A tyrosine on one of the target's strands marked the binding site, amid aliphatic side chains and a scattering of charges. The target was a DUF6894 domain-containing protein from Methylobacterium, possibly just one domain of it, and the design was an 84-residue minibinder.

Target sequence: MPRYFIDLHDGSQPIHDEVGFDLPDLPAARAKVTRIMSAIARDMLPDVERQDYVACVRDGVGKVVYRARLSLAAEMVE

Starting binder sequence: SLIRMIYSPKLGLIIIEPFKIRKRKDKNGNDYYIPVIIIQILDEEANLLKSYIKEQPPFKTKKEAEKEGKKIINELEKIVKKLQ

In silico complex, binder last:
Amino acid sequence: MPRYFIDLHDGSQPIHDEVGFDLPDLPAARAKVTRIMSAIARDMLPDVERQDYVACVRDGVGKVVYRARLSLAAEMVE
Amino acid sequence: SLIRMIYSPKLGLIIIEPFKIRKRKDKNGNDYYIPVIIIQILDEEANLLKSYIKEQPPFKTKKEAEKEGKKIINELEKIVKKLQ
């Protein structure tokens, strides 16, 4: 089973996933990223104006094969 | 700021987000700052099992709130790593 690595960061320098996940294919890795991002989105705070998250999927040779970004920009309207 | 994603065979996938800072005003219009700690636990399929959103005591300056947030994140990492 191929191994994929999921790096999460808030737009700053990433911390690389050194453990990884054994997943059957890239669609499975993309689905896992989507569920991780959905969990993060659920707990976003309503009064923080800007929240950014990036997930990168690397394959077993270290190549980035998928990237997802979740962003919220919010403001009070006066 | 740094997200931590930690795998625990017993607990599942643990996400410790960078602390957040909420900016609020008191009744006199003075700013105060609340560090917020967010931890999520996901299963093997990355379904969300549980969320913890913990507001800390408020601080008069953003720098003080950030220092407290960093301290708490470092302490949490030590605790969670014992569960791996």

All structures were models, and every verdict on binding came from computation rather than measurement.

That tyrosine was the target's Y53. The site also took in the strand bearing L8 and H9, several loops, and a helical face running from K32 to D43. Each candidate carried one swap in the binder and was compared with the baseline, the best design up to that point.

## Candidate 1: I3P

I3P was computed to be strongly unfavorable. The isoleucine, in the binder's first strand, had rested against the target's L8, H9 and Y53, and with proline no reliable binding mode emerged. Proline offers less hydrophobic reach and lacks a backbone NH, so both packing and strand geometry may have suffered.

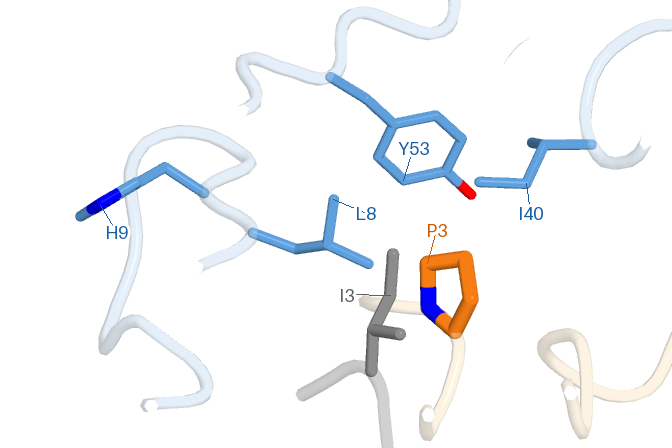
I3P with the target's L8, H9, I40 and Y53; in the close-ups, the old side chain is gray, the new one orange and target residues blue. Throughout, dashed lines are the polar contacts of just the one model drawn; the text follows the consensus of the predictions, so the two can differ.

## Candidate 2: R24E

With R24E, predicted binding was far weaker. The arginine, in the binder's second strand, had formed a salt bridge with the target's D47. The variant could not be placed with confidence, plausibly because the swap set one carboxylate facing another.

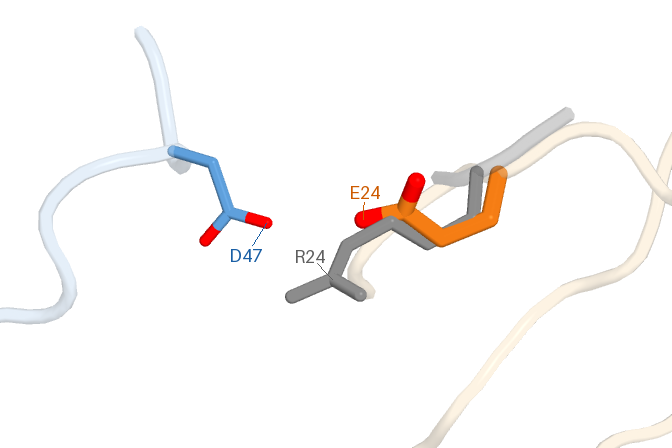
R24E, laid onto the baseline's pose, with the target's D47.

## Candidate 3: A46E

Predicted binding fell sharply for A46E. This binder loop alanine had touched the target's K32, and glutamate left the complex poorly defined. An acid might seem a natural partner for lysine, but the longer side chain may have lacked room against the helix.

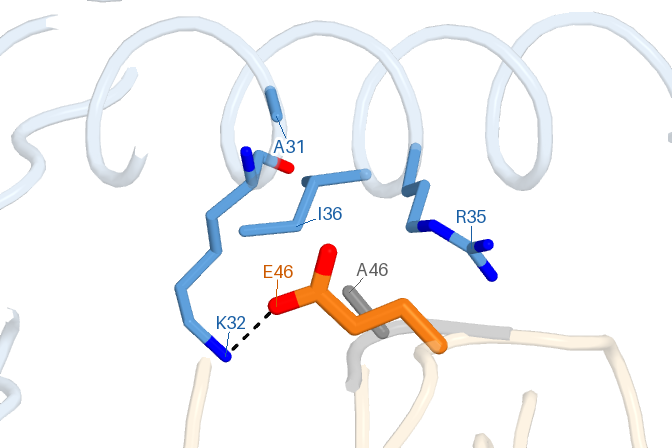
A46E beside the target's A31, K32, R35 and I36.

## Candidate 4: L2D

L2D left predicted binding about the same, and the baseline stayed. Near the binder's N-terminus, leucine had leaned on the target's I15. Aspartate instead hydrogen-bonded to the target's S12, while sitting close to the like charge of D10. The new bond may have roughly offset the repulsion and lost packing.

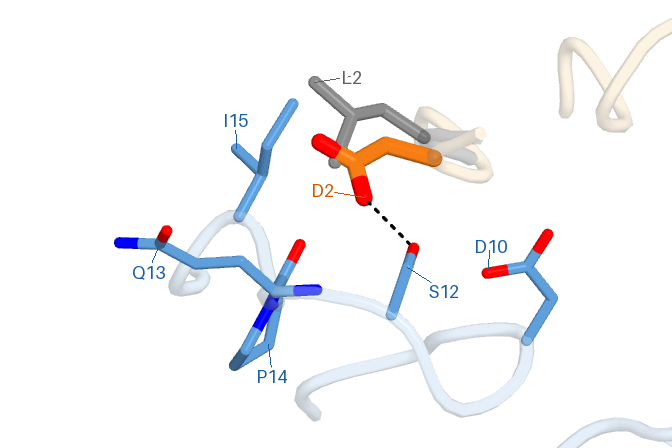
L2D among the target's D10, S12, Q13, P14 and I15.

## Candidate 5: A46P

A46P was computed to be highly unfavorable. Alanine's contact with the target's K32 gave way to an uncertain arrangement of the two chains. Proline is compact, but its ring restricts the backbone and could have distorted a loop whose preceding residues made backbone hydrogen bonds to the target's K32 and R35.

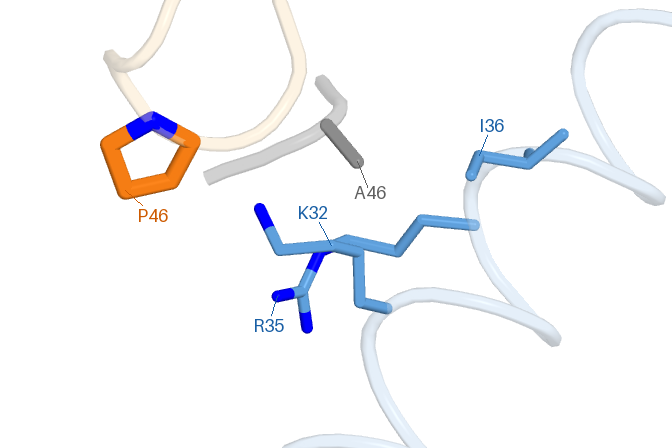
A46P, superposed on the baseline's pose, with the target's K32, R35 and I36.

## Candidate 6: E45Q

For E45Q, predicted binding was much weaker. The binder's loop glutamate had a backbone hydrogen bond to the target's R35, and the glutamine variant found no dependable placement. Glutamine keeps the backbone and nearly the same shape, so that bond alone did not explain the result. Losing a negative charge near the target's K32 and R35 was a plausible cause.

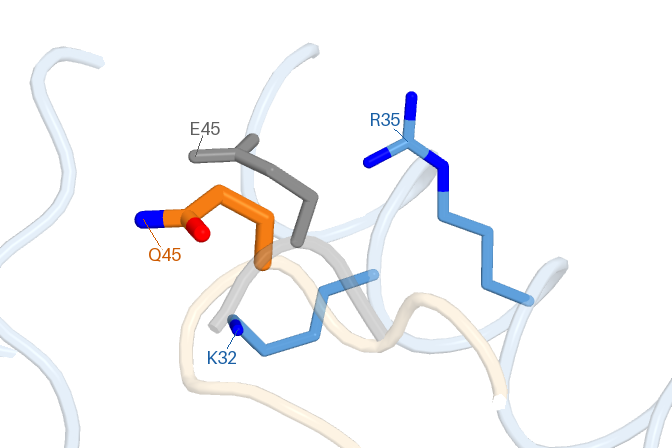
E45Q next to the target's K32 and R35.

## Candidate 7: L13Y

L13Y weakened predicted binding greatly. From the binder's second strand, leucine had nestled against the target's F21 and I36; with tyrosine, the docking became uncertain. A rigid ring tipped with a hydroxyl was probably too large or too polar for this hydrophobic spot.

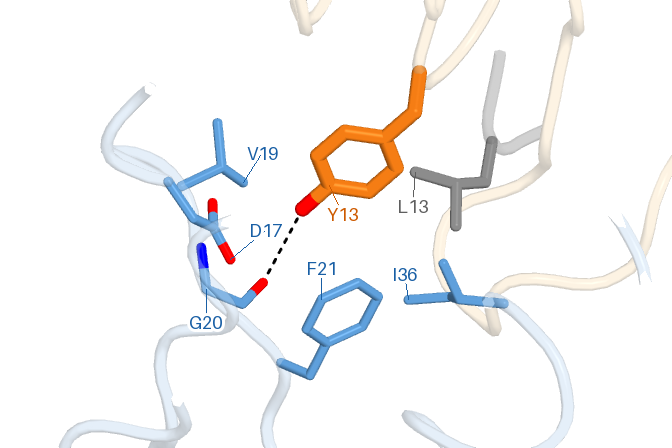
L13Y with the target's D17, V19, G20, F21 and I36.

## Candidate 8: A46W

The computed effect of A46W was very unfavorable. Tryptophan replaced the small methyl group beside the target's K32, and no credible complex resulted. With acidic, cyclic and aromatic replacements all faring alike, this binder position seemed to need a small residue with an ordinary backbone.

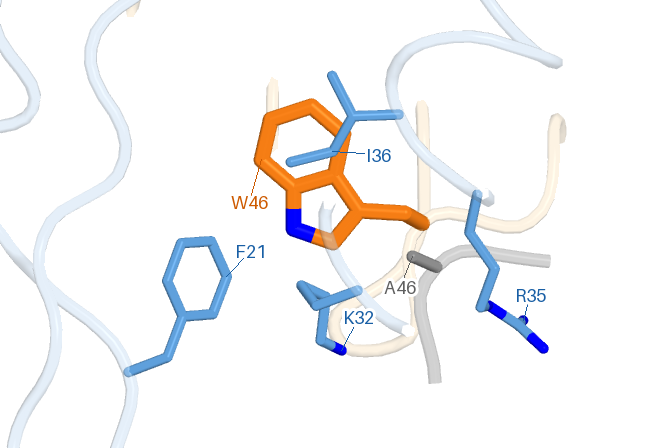
A46W near the target's F21, K32, R35 and I36.

## Candidate 9: V36M

Predicted binding was far weaker after V36M. Valine, in the binder's third strand, had met the target's L45, whereas the methionine variant had no well-defined position on the target. Both residues are hydrophobic, but methionine is longer and lacks the beta-branching that suits strands, and either difference could have mattered.

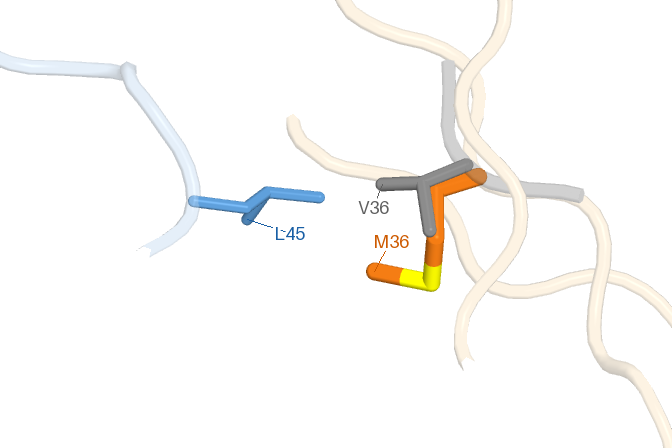
V36M and the target's L45.

## Candidate 10: L42M

L42M, too, was computed to be strongly unfavorable. Further along the binder's third strand, leucine had lain against the target's helix at I36 and A39. Methionine gave no trustworthy model of the complex. Leucine's branched shape may have fitted better, though the contacts hardly explained so large an effect from so mild a swap.

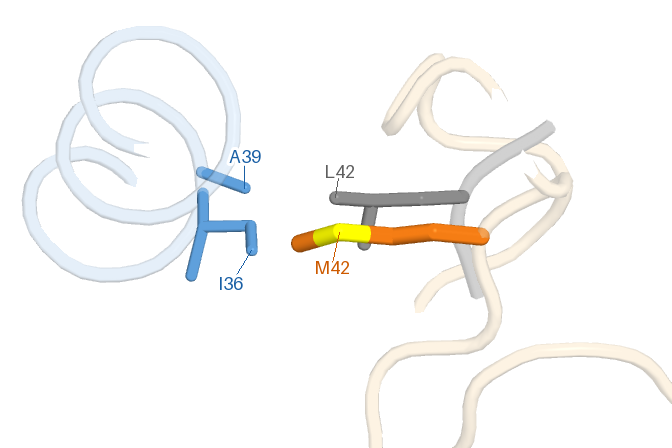
L42M with the target's I36 and A39.

## Candidate 11: E45L

With E45L, predicted binding dropped steeply. The baseline's backbone hydrogen bond to the target's R35 could not be assessed in the variant, whose placement was unreliable. Leucine and glutamine differ in polarity but both remove the charge, which supported the inference that an acid suited this basic patch.

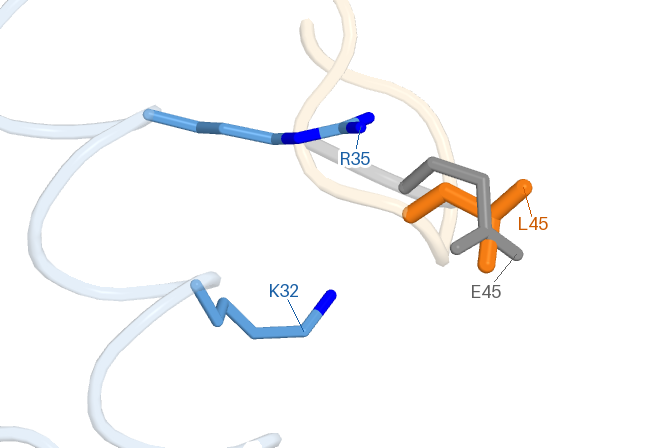
E45L alongside the target's K32 and R35.

## Candidate 12: E17I

For E17I, predicted binding was far stronger. The glutamate, in the binder's second strand, had touched and hydrogen-bonded to the target's Y53; isoleucine contacted the target's I40 instead. Burying a carboxylate is costly, so a hydrophobic, strand-favoring residue probably suited these surroundings better.

The binder's N-terminal contacts changed as well. Its L2 left the target's I15 and gained a backbone hydrogen bond to D10, while its S1 gained hydrogen bonds to the backbones of the target's D10 and Q13. E17I was carried forward as the new baseline.

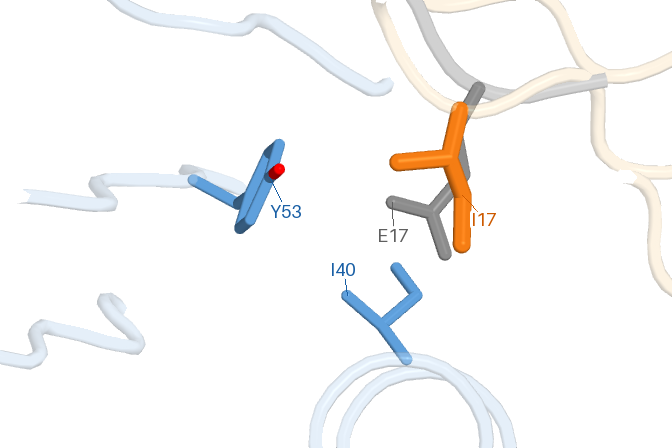
E17I with the target's I40 and Y53.

## Candidate 13: I6V

I6V was computed to be unfavorable. Neither side chain at this first-strand binder position had a lasting contact with the target, so the effect was presumably indirect. The binder's I17 picked up contact with the target's Y53, but the three new hydrogen bonds from the binder's S1 and L2 disappeared. Removing a methyl group may have subtly shifted the strand.

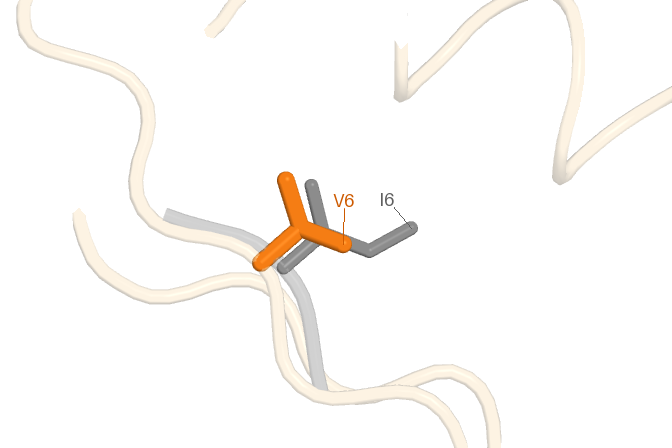
I6V, with no target residue near enough to be drawn.

## Candidate 14: S1Q

Predicted binding was weaker with S1Q. The binder's terminal serine had hydrogen-bonded to the target's D10, S12 and Q13, and glutamine kept only the backbone bond to S12. The binder's L2 lost its bond to the target's D10 and returned to I15, while the binder's Y7 gained packing and a hydrogen bond with the target's D17. These gains apparently fell short of replacing a network that short serine could support.

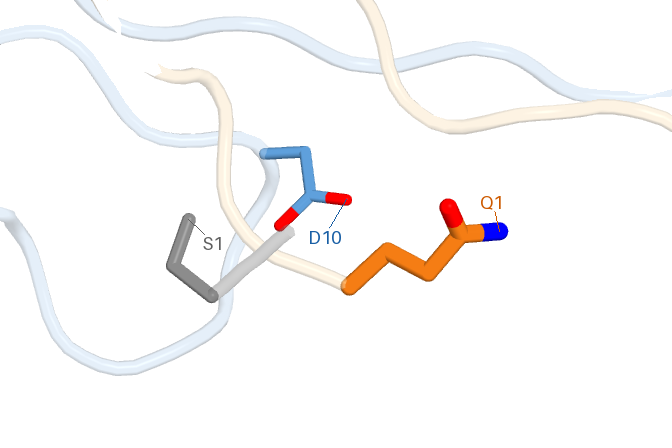
S1Q with the target's D10, the baseline binder laid onto the variant's pose.

## Candidate 15: I3W

I3W made predicted binding much weaker. Tryptophan kept isoleucine's contacts with the target's L8 and H9, but lost Y53 and reached D10 and I15. The binder's I38 gained contact with the target's D43, yet the same three N-terminal hydrogen bonds vanished as with I6V. The bulky ring probably displaced the terminus. Taken with I3P, this suggested a need for a medium-sized, strand-compatible side chain.

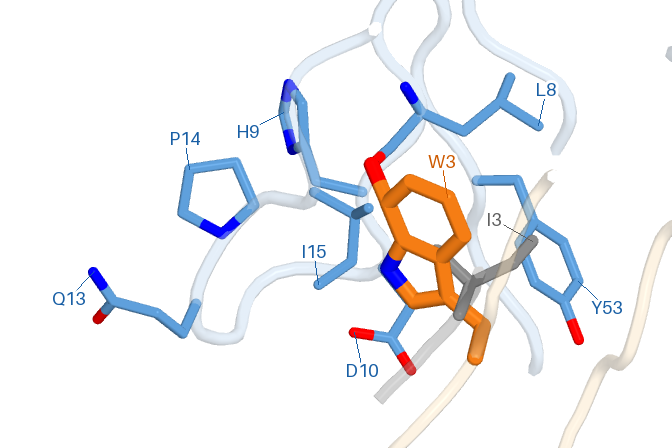
I3W among the target's L8, H9, D10, Q13, P14, I15 and Y53.

## Candidate 16: P18W

P18W was computed to be strongly favorable. In the baseline, this second-strand proline had touched the target's D10 and Y53. Tryptophan lay against the target's I40 and D43 instead, and the binder's I38 lost contact with the target's L45. The broad indole probably covered more of the helix, and removing proline may also have eased the strand's geometry. The swap joined E17I in the baseline.

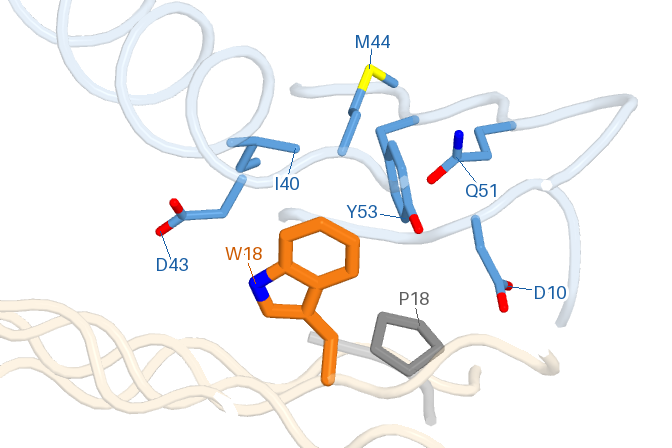
P18W with the target's D10, I40, D43, M44, Q51 and Y53.

## Candidate 17: R24Y

Predicted binding was essentially unchanged by R24Y, which was not kept. Tyrosine gave up the salt bridge to the target's D47 and made no persistent contact of its own. The bridge therefore seemed dispensable here, perhaps because the binder's R22 also paired with D47. R24E, tested on the earlier baseline, had more likely suffered from added repulsion than from the missing bridge.

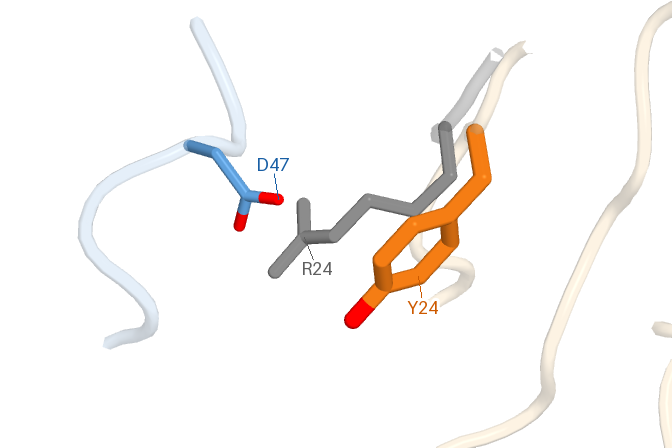
R24Y beside the target's D47.

## The resulting design

The best design overall was E17I/P18W, with a confidently modelled interface and far stronger predicted binding than the start.

Final binder sequence: SLIRMIYSPKLGLIIIIWFKIRKRKDKNGNDYYIPVIIIQILDEEANLLKSYIKEQPPFKTKKEAEKEGKKIINELEKIVKKLQ

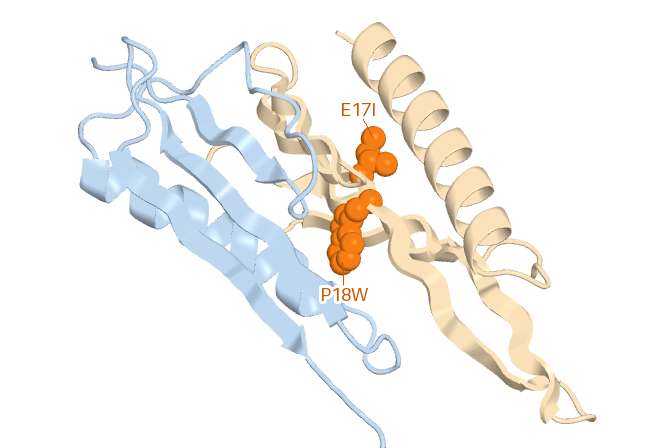
The whole final complex, with the target pale blue, the binder pale orange and the side chains changed by E17I/P18W as orange spheres.

## What the predictions favored

The predictions favored hydrophobic coverage around the target's I40, with isoleucine at binder position 17 and tryptophan at 18. In the final model, the binder's W18 and I3 touched I40 while I17 no longer had a steady contact, so part of its benefit may have been indirect.

Elsewhere they favored keeping the binder's aliphatic shapes: I3 against the target's L8, H9 and Y53, V36 against L45, and L42 against I36 and A39. The binder's L13 and I6 were also best retained, though neither had a steady target contact in the final model.

Among polar features, they favored serine at binder position 1 for the target's D10–Q13 loop, and an acid at 45 followed by alanine at 46 beside the target's K32 and R35. The binder's Q40 and S51 hydrogen-bonded to the target's D43, and its R22 paired with D47, but these went untested. Binder positions 2 and 24 each tolerated one substitution.

The binder changes to avoid, by these predictions, were proline at 3 or 46, large aromatics at 3, 13 or 46, methionine at 36 or 42, a neutral residue at 45, glutamate at 24 or 46, and swaps that loosened the N-terminal hydrogen bonds.